Target, a MalK-like OB fold domain-containing protein from Vibrio (possibly one domain of it): MDEPINIIEATIRACNSKIYVELGNQSWLHIPEHQQDKLKMYIDQPVEFGIRPDFITLAKHNEQLNTIQGKITELHCKDNVQHISFELANSLITSKVRGRMVTSKNIGEYFRFNFDTYFSHIFDLETHSNITI

Starting design, a 91-residue minibinder: QSLSRSQKREIIRELFDEFEDLREAVRRLFRELKQELQELANEEEEDDDEDDEELYERIMELFYRYREYIHRIIDRHMREMEELLEERLQQ

Modelled complex:
Amino acid sequence: MDEPINIIEATIRACNSKIYVELGNQSWLHIPEHQQDKLKMYIDQPVEFGIRPDFITLAKHNEQLNTIQGKITELHCKDNVQHISFELANSLITSKVRGRMVTSKNIGEYFRFNFDTYFSHIFDLETHSNITI
Amino acid sequence: QSLSRSQKREIIRELFDEFEDLREAVRRLFRELKQELQELANEEEEDDDEDDEELYERIMELFYRYREYIHRIIDRHMREMEELLEERLQQ
Repeated sequence: MDEPINIIEATIRACNSKIYVELGNQSWLHIPEHQQDKLKMYIDQPVEFGIRPDFITLAKHNEQLNTIQGKITELHCKDNVQHISFELANSLITSKVRGRMVTSKNIGEYFRFNFDTYFSHIFDLETHSNITI
Repeated sequence: QSLSRSQKREIIRELFDEFEDLREAVRRLFRELKQELQELANEEEEDDDEDDEELYERIMELFYRYREYIHRIIDRHMREMEELLEERLQQ
């Protein structure tokens, strides 16, 4: 069963000749090389950032790149798979992990989440077109 | 270094779960590619002036991009399997 993609309000930012996606709370994500040129016209503009739950995981202790803190709000477990809902600023985001990584005691706590932006997409707010395809 | 029979069965089951995750991820990539090709076909029906060579190049660009996506998703899941084995064999 395909879970819905996370659609998150974001802004395109530029720094030191590289383009980033800023999510709420000033969280910046590195954009993969193949998407850089396609986003030059969107610098400082709002967009929609799309990423499937499969590509958001709990960060390992040594992971720094594309790692953002979020507060766990819900947990759904089935068949050794956890769907973790977490809050980042005003967005509710779902991560999908295998195993027993968290429990209901962790609801309300902050965890570090890693975003594999290689599989992410950026959508134009007006046309809803996939800019980064 | 000596693993019990039940420990070996659990490791193999976890590897099968990772393989099934990989299969599902690849299936999603193919569905996405199919969707992108269908959207491209719809654009051609609305624009009669587009050059056939431009269409060919757009199609090939989609196939190349999804080939790279498939390579990376395989590498991601293989790394997860390797990490699982390393953790279990260090007991």

Two binder helices faced the site. Helix 1 met charged target residues, including D2, R52, D54 and R98. Helix 2 covered the target's aromatic F55, Y118 and F119 and reached its D116 and K60. All structures and binding changes were computed, not measured, and reflect how favorable each modelled interface looked.

## Trial 1

E24D/I73L/L84Y spanned both helices. E24 sat near the target's like-charged D2, I73 rested against target F55 and F119, and L84 made no steady contact. The edits strengthened the predicted association and became the current lead. D24 and L73 kept the same neighbors, Y84 grazed target N80, and binder E14 gained a salt bridge to target R98. No edit could be credited alone.

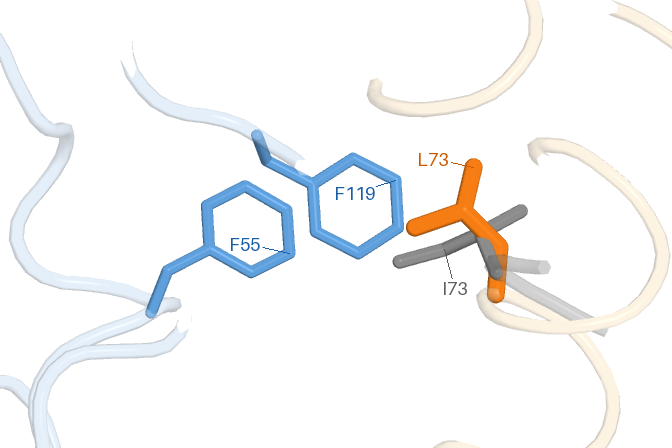
I73L beside target F55 and F119, with the old side chain gray, the new one orange and target residues blue. Dashes in these pictures mark polar contacts in a single prediction; the text counts only contacts that most of the models share.

## Trial 2

D24V/R28Y/R31V changed helix 1. D24 lay near target D2, R28 bridged to D2 beside target R52, and R31 had no steady partner. Modelled binding was weaker than in the current lead. V24 brushed D2, Y28 hydrogen-bonded to it, and V31 stayed unengaged. Losing positive charge near this acid may have hurt.

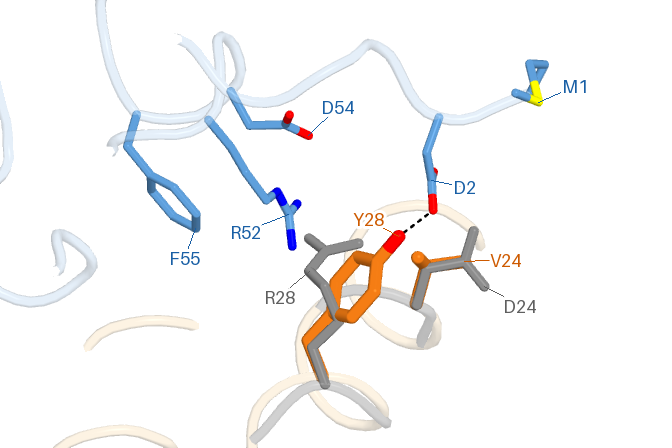
R28Y and D24V near target D2, R52 and D54.

## Trial 3

In E14N/E18D/L73Y, both glutamates had formed salt bridges with target R98, and L73 had touched target F55 and F119. Predicted affinity fell sharply. D18 kept its bridge, N14 did not, and Y73 added a hydrogen bond to target D54. The lost charge or a bulky, polar ring in the hydrophobic patch could have been responsible.

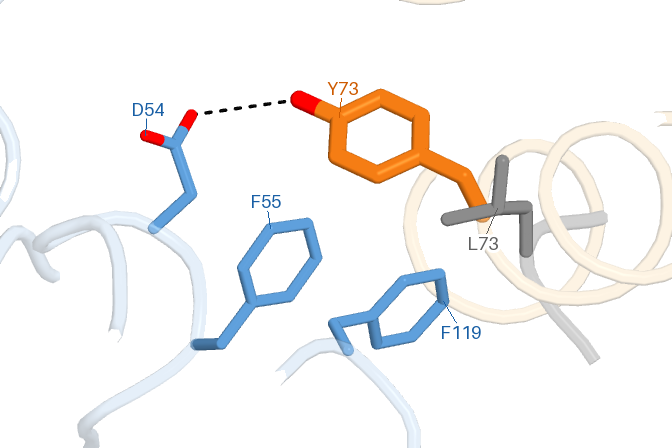
L73Y with target D54, F55 and F119.

## Trial 4

E18S/Y66T/R76L/Y84R replaced E18, paired with target R98; Y66, without steady contacts; Y84, grazing target N80; and R76, which engaged the target's D54 backbone, F55 and D116. The variant's computed affinity was far lower than the current lead's, and no reliable pose emerged. Leucine cannot supply R76's polar bonds, making that edit a plausible but unisolated cause.

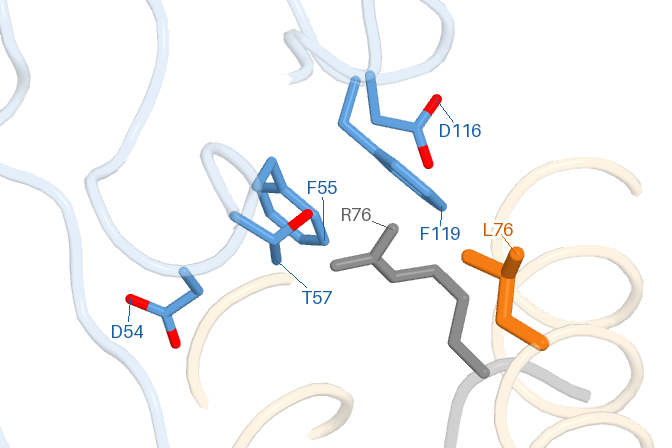
R76L near target D54, F55 and D116.

## Trial 5

E80A trimmed a helix 2 glutamate that only skimmed target R98. With alanine in place, predicted affinity was about unchanged, and the current lead stayed. A80 made no steady contact, so the glutamate apparently contributed little in this design.

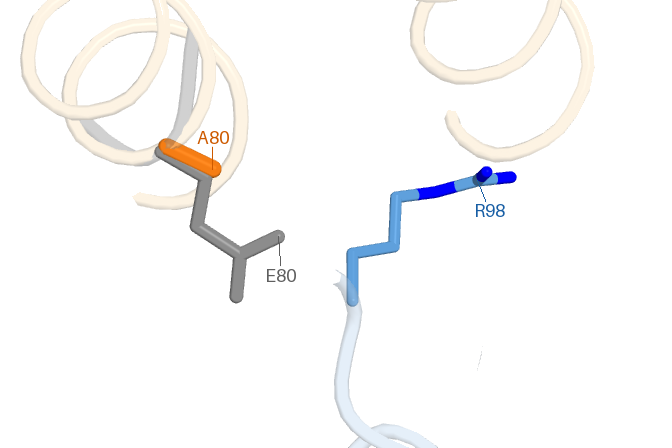
E80A near target R98.

## Trial 6

E36R/Y84F altered E36, which lay against target I133, and Y84, at the edge of target N80. The pair was predicted to reduce affinity. R36 still reached I133, F84 lost its contact, and binder E14 lost its bridge to target R98. Either the charge reversal or the missing hydroxyl might have unsettled the fit.

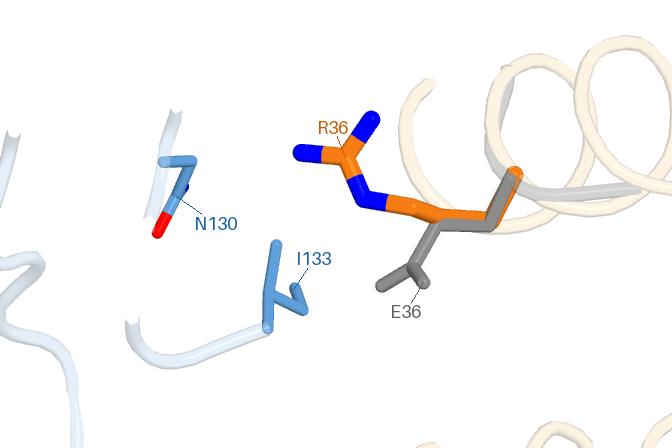
E36R near target N130 and I133, with the old binder laid onto the new pose.

## Trial 7

R72Y replaced a helix 2 arginine that bridged to target D116 and leaned on target Y118 and F119. It greatly weakened the modelled association, leaving no dependable pose. Tyrosine can pack against rings but lacks the charge that D116 probably favored.

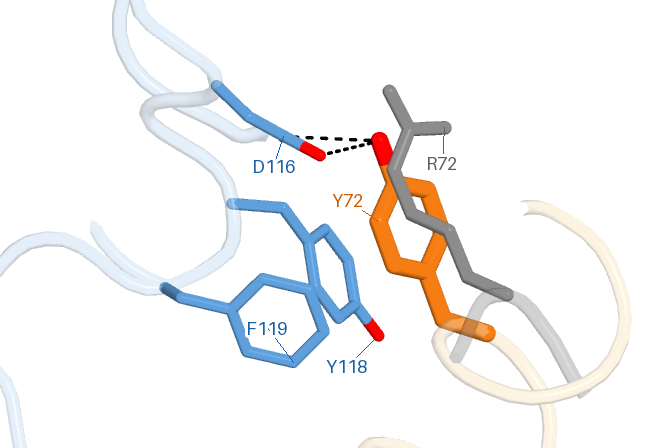
R72Y beside target D116, Y118 and F119.

## Trial 8

L73V shortened the side chain touching target F55 and F119. Predicted binding was much weaker than in the current lead, and the binder could not be placed with confidence. Since both isoleucine and leucine had reached these rings, valine was probably too short.

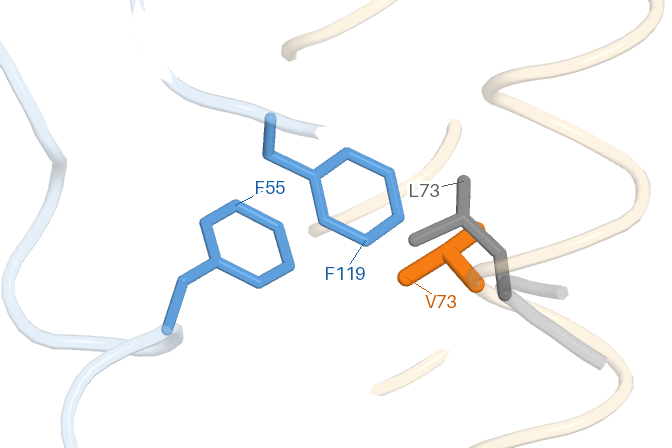
L73V beside target F55 and F119.

## Trial 9

In E32D/R65T, E32 had hydrogen-bonded to target H121 and touched target I133, while R65 had rested on target H34 near the like-charged K38. Computed affinity decreased. D32 kept only I133, and T65 lost contact altogether. Shorter side chains may have loosened this end of the interface, though neither was tested alone.

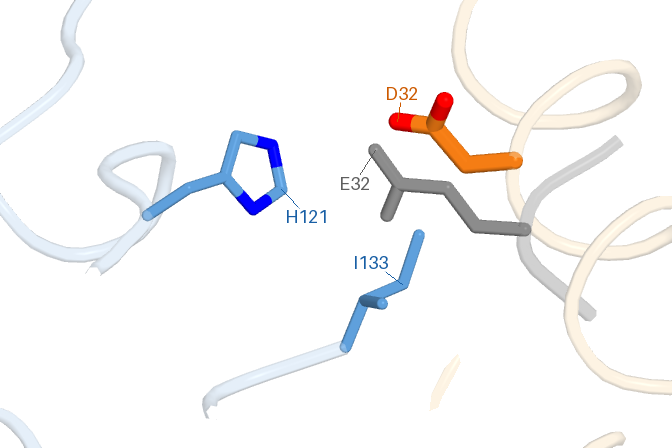
E32D with target H121 and I133.

## Trial 10

E32R/R72Q/E83L removed E32's link to target H121 and the charges pairing R72 with target D116 and E83 with target K60. The variant's predicted affinity was far lower, with no trustworthy pose. Losing R72's charge fitted trial 7, but the other edits could have contributed.

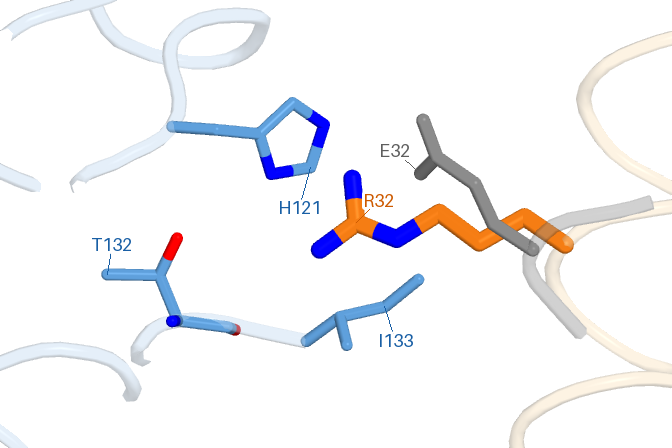
E32R near target H121, T132 and I133, with the variant laid onto the earlier design's pose.

## Trial 11

E18D/E83D shortened the acids paired with target R98 and K60, respectively. With both in place, modelled affinity was about the same, and the current lead was kept. Both salt bridges survived, suggesting tolerance for length and pointing to the other edits in trial 3.

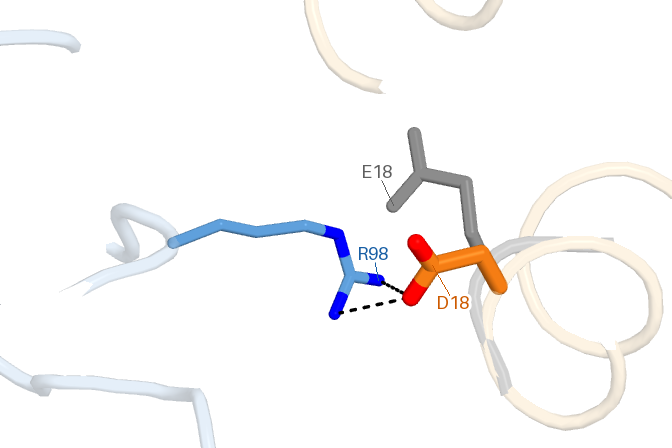
E18D beside target R98.

## Trial 12

D24R reversed a charge lying near target D2. It was predicted to enhance affinity and became the current lead. R24 formed a salt bridge with D2, and binder D17 gained one with target R98. Turning repulsion into attraction likely outweighed R24's proximity to target K96.

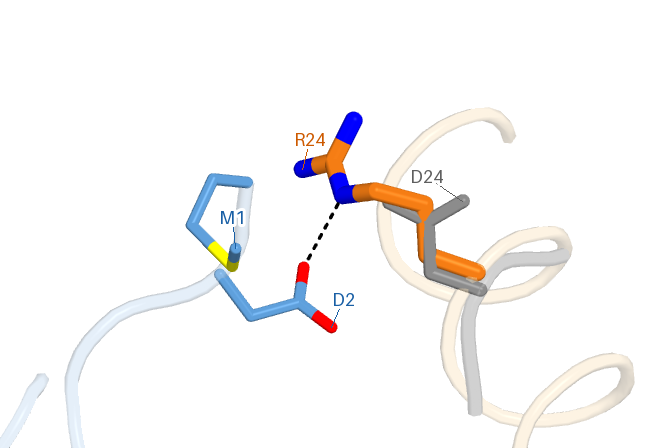
D24R near target M1 and D2.

## Trial 13

R28Y, alone this time, replaced the arginine that bridged to target D2 beside target R52. It weakened the predicted association considerably. Y28 touched only R52, and binder R24 also lost D2, although binder R31 picked it up. In this setting, tyrosine apparently offered nothing to replace the lost pairings.

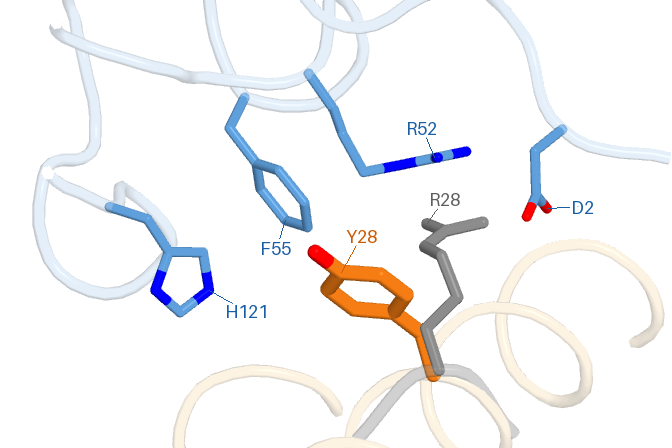
R28Y with target D2, R52, F55 and H121.

## Trial 14

E18M/A25H changed E18, which now merely lay against target R98, and A25, which had no steady contact. Modelled binding was stronger, and the pair entered the current lead. M18 stayed against R98, which gained a salt bridge from binder E80. H25 hydrogen-bonded to target D54 and touched target F55. Filling unused space plausibly helped, though histidine's share was not isolated.

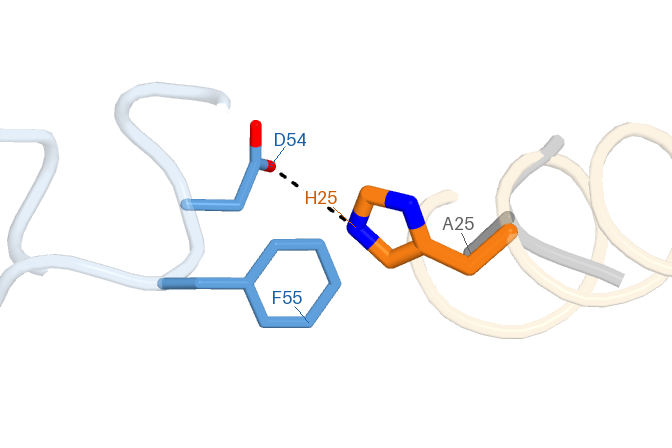
A25H beside target D54 and F55.

## Trial 15

In R28E/R76F/E80Q, R28 had touched target R52, R76 had engaged target D54, F55 and D116, and E80 had paired with target R98. Predicted affinity dropped steeply. E28 sat near the target's like-charged D2, F76 retained only F55, and Q80 disengaged. Binder R72 also lost D116, so poorer charge matching probably hurt in several places.

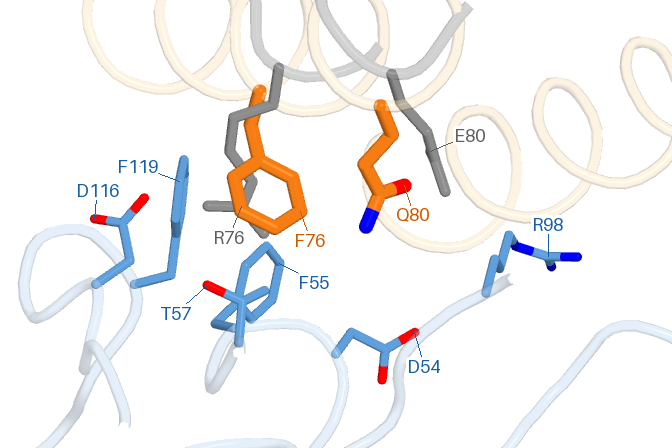
R76F and E80Q near target D54, F55, R98 and D116.

## Trial 16

R28Y/E32D/E39N/H71K changed R28, against the target's like-charged R52; E32, at target H121 and I133; and E39 and H71, neither in steady contact. The variant's computed affinity was higher, making it the current lead. Y28 touched target D2 and R52 and hydrogen-bonded to the target's E3 backbone, while binder R24 bridged to target E3 and D54. D32 kept both partners, N39 brushed I133, and K71 stayed free. Unlike in trial 13, R28 had no bridge to lose and tyrosine found a backbone partner, perhaps explaining the reversal.

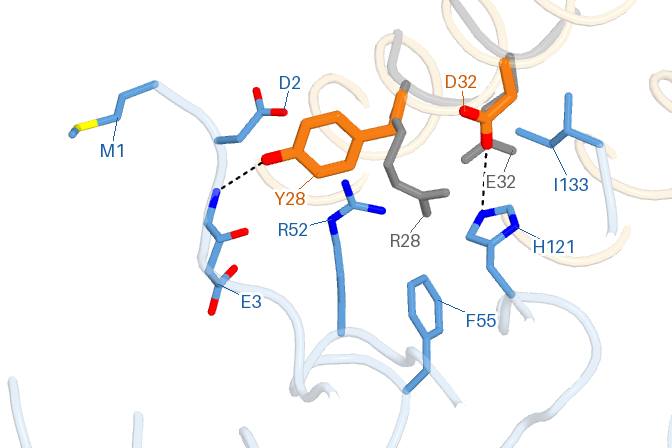
R28Y and E32D with target D2, E3, R52, H121 and I133.

## Trial 17

E14I/E36W/N39M/Y69N replaced E14, bonded to target N80 and R98; E36, paired with target K38; N39, brushing target I133; and Y69, against target H34 and Y118. With these edits, predicted affinity was far lower. I14 kept only packing with N80, W36 and M39 touched I133, and N69 hydrogen-bonded to Y118 but lost H34. Binder R72 lost target D116 too. The added hydrophobic bulk seemingly could not replace the salt bridges and Y69's ring.

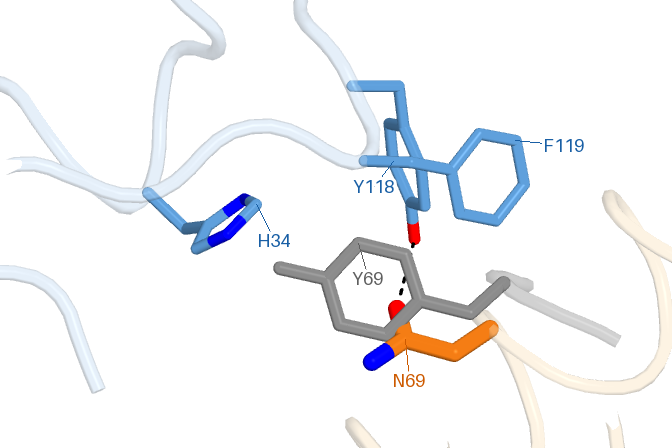
Y69N near target H34, Y118 and F119.

## Trial 18

R72Y was retried on the current lead, where R72 still engaged target D116, Y118 and F119. It was predicted to reduce affinity, less severely than before. Y72 touched all of these and hydrogen-bonded to D116, but binder R24 and Y28 lost their bonds to target E3. A neutral hydrogen bond appeared a poor substitute for the salt bridge.

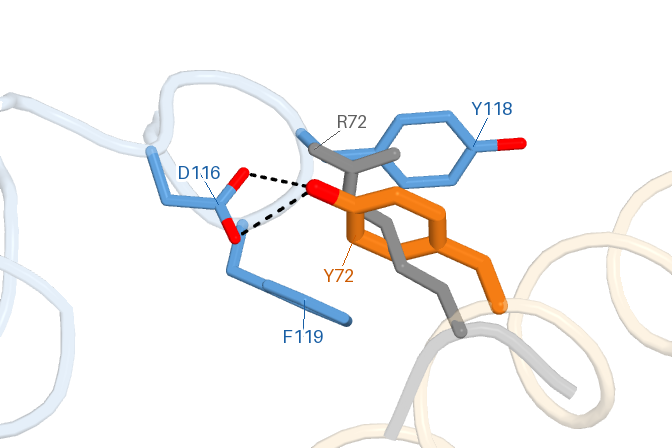
R72Y against target D116, Y118 and F119.

## The final design

The best design came from trial 16 and differed from the start by E18M/E24R/A25H/R28Y/E32D/E39N/H71K/I73L/L84Y. Its predicted binding was far stronger than the starting design's, with a confidently modelled interface.

Final sequence: QSLSRSQKREIIRELFDMFEDLRRHVRYLFRDLKQELQNLANEEEEDDDEDDEELYERIMELFYRYREYIKRLIDRHMREMEEYLEERLQQ

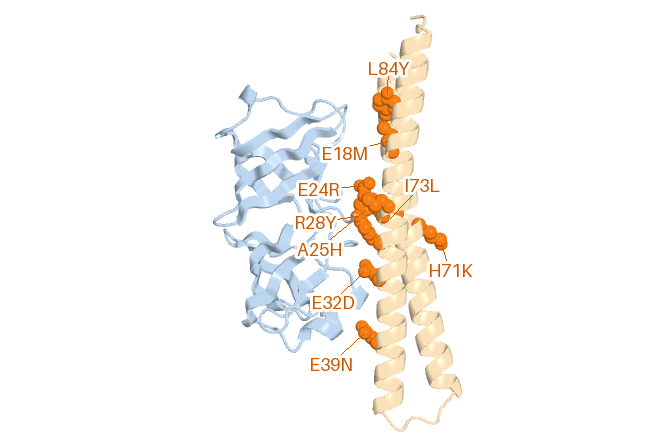
The final complex, with the target pale blue, the binder pale orange and side chains that differ from the start as orange spheres.

## What the target wanted

On helix 2, the predictions favored a leucine-sized hydrophobe at 73 against target F55 and F119, flanked by arginines at 72 and 76 pairing with target D116. Y69 covered target H34 and Y118, and either acid at 83 reached target K60.

On helix 1, they favored arginine at 24 facing the target's D2, E3 and D54. Evidence from combined edits also supported histidine at 25 against target D54 and F55, an acid at 32 for target H121, and acids at 14 and 36 for target R98 and K38. Position 18 tolerated an acid or methionine. Tyrosine at 28 appeared in an improved design only when it reached the target's E3 backbone.

The predictions argued against shrinking 73, neutralizing 72 and placing an acid at 24. Less directly, they disfavored tyrosine at 73, an acid at 28, and trading the salt bridges at 14, 36 or 76 for hydrophobic bulk.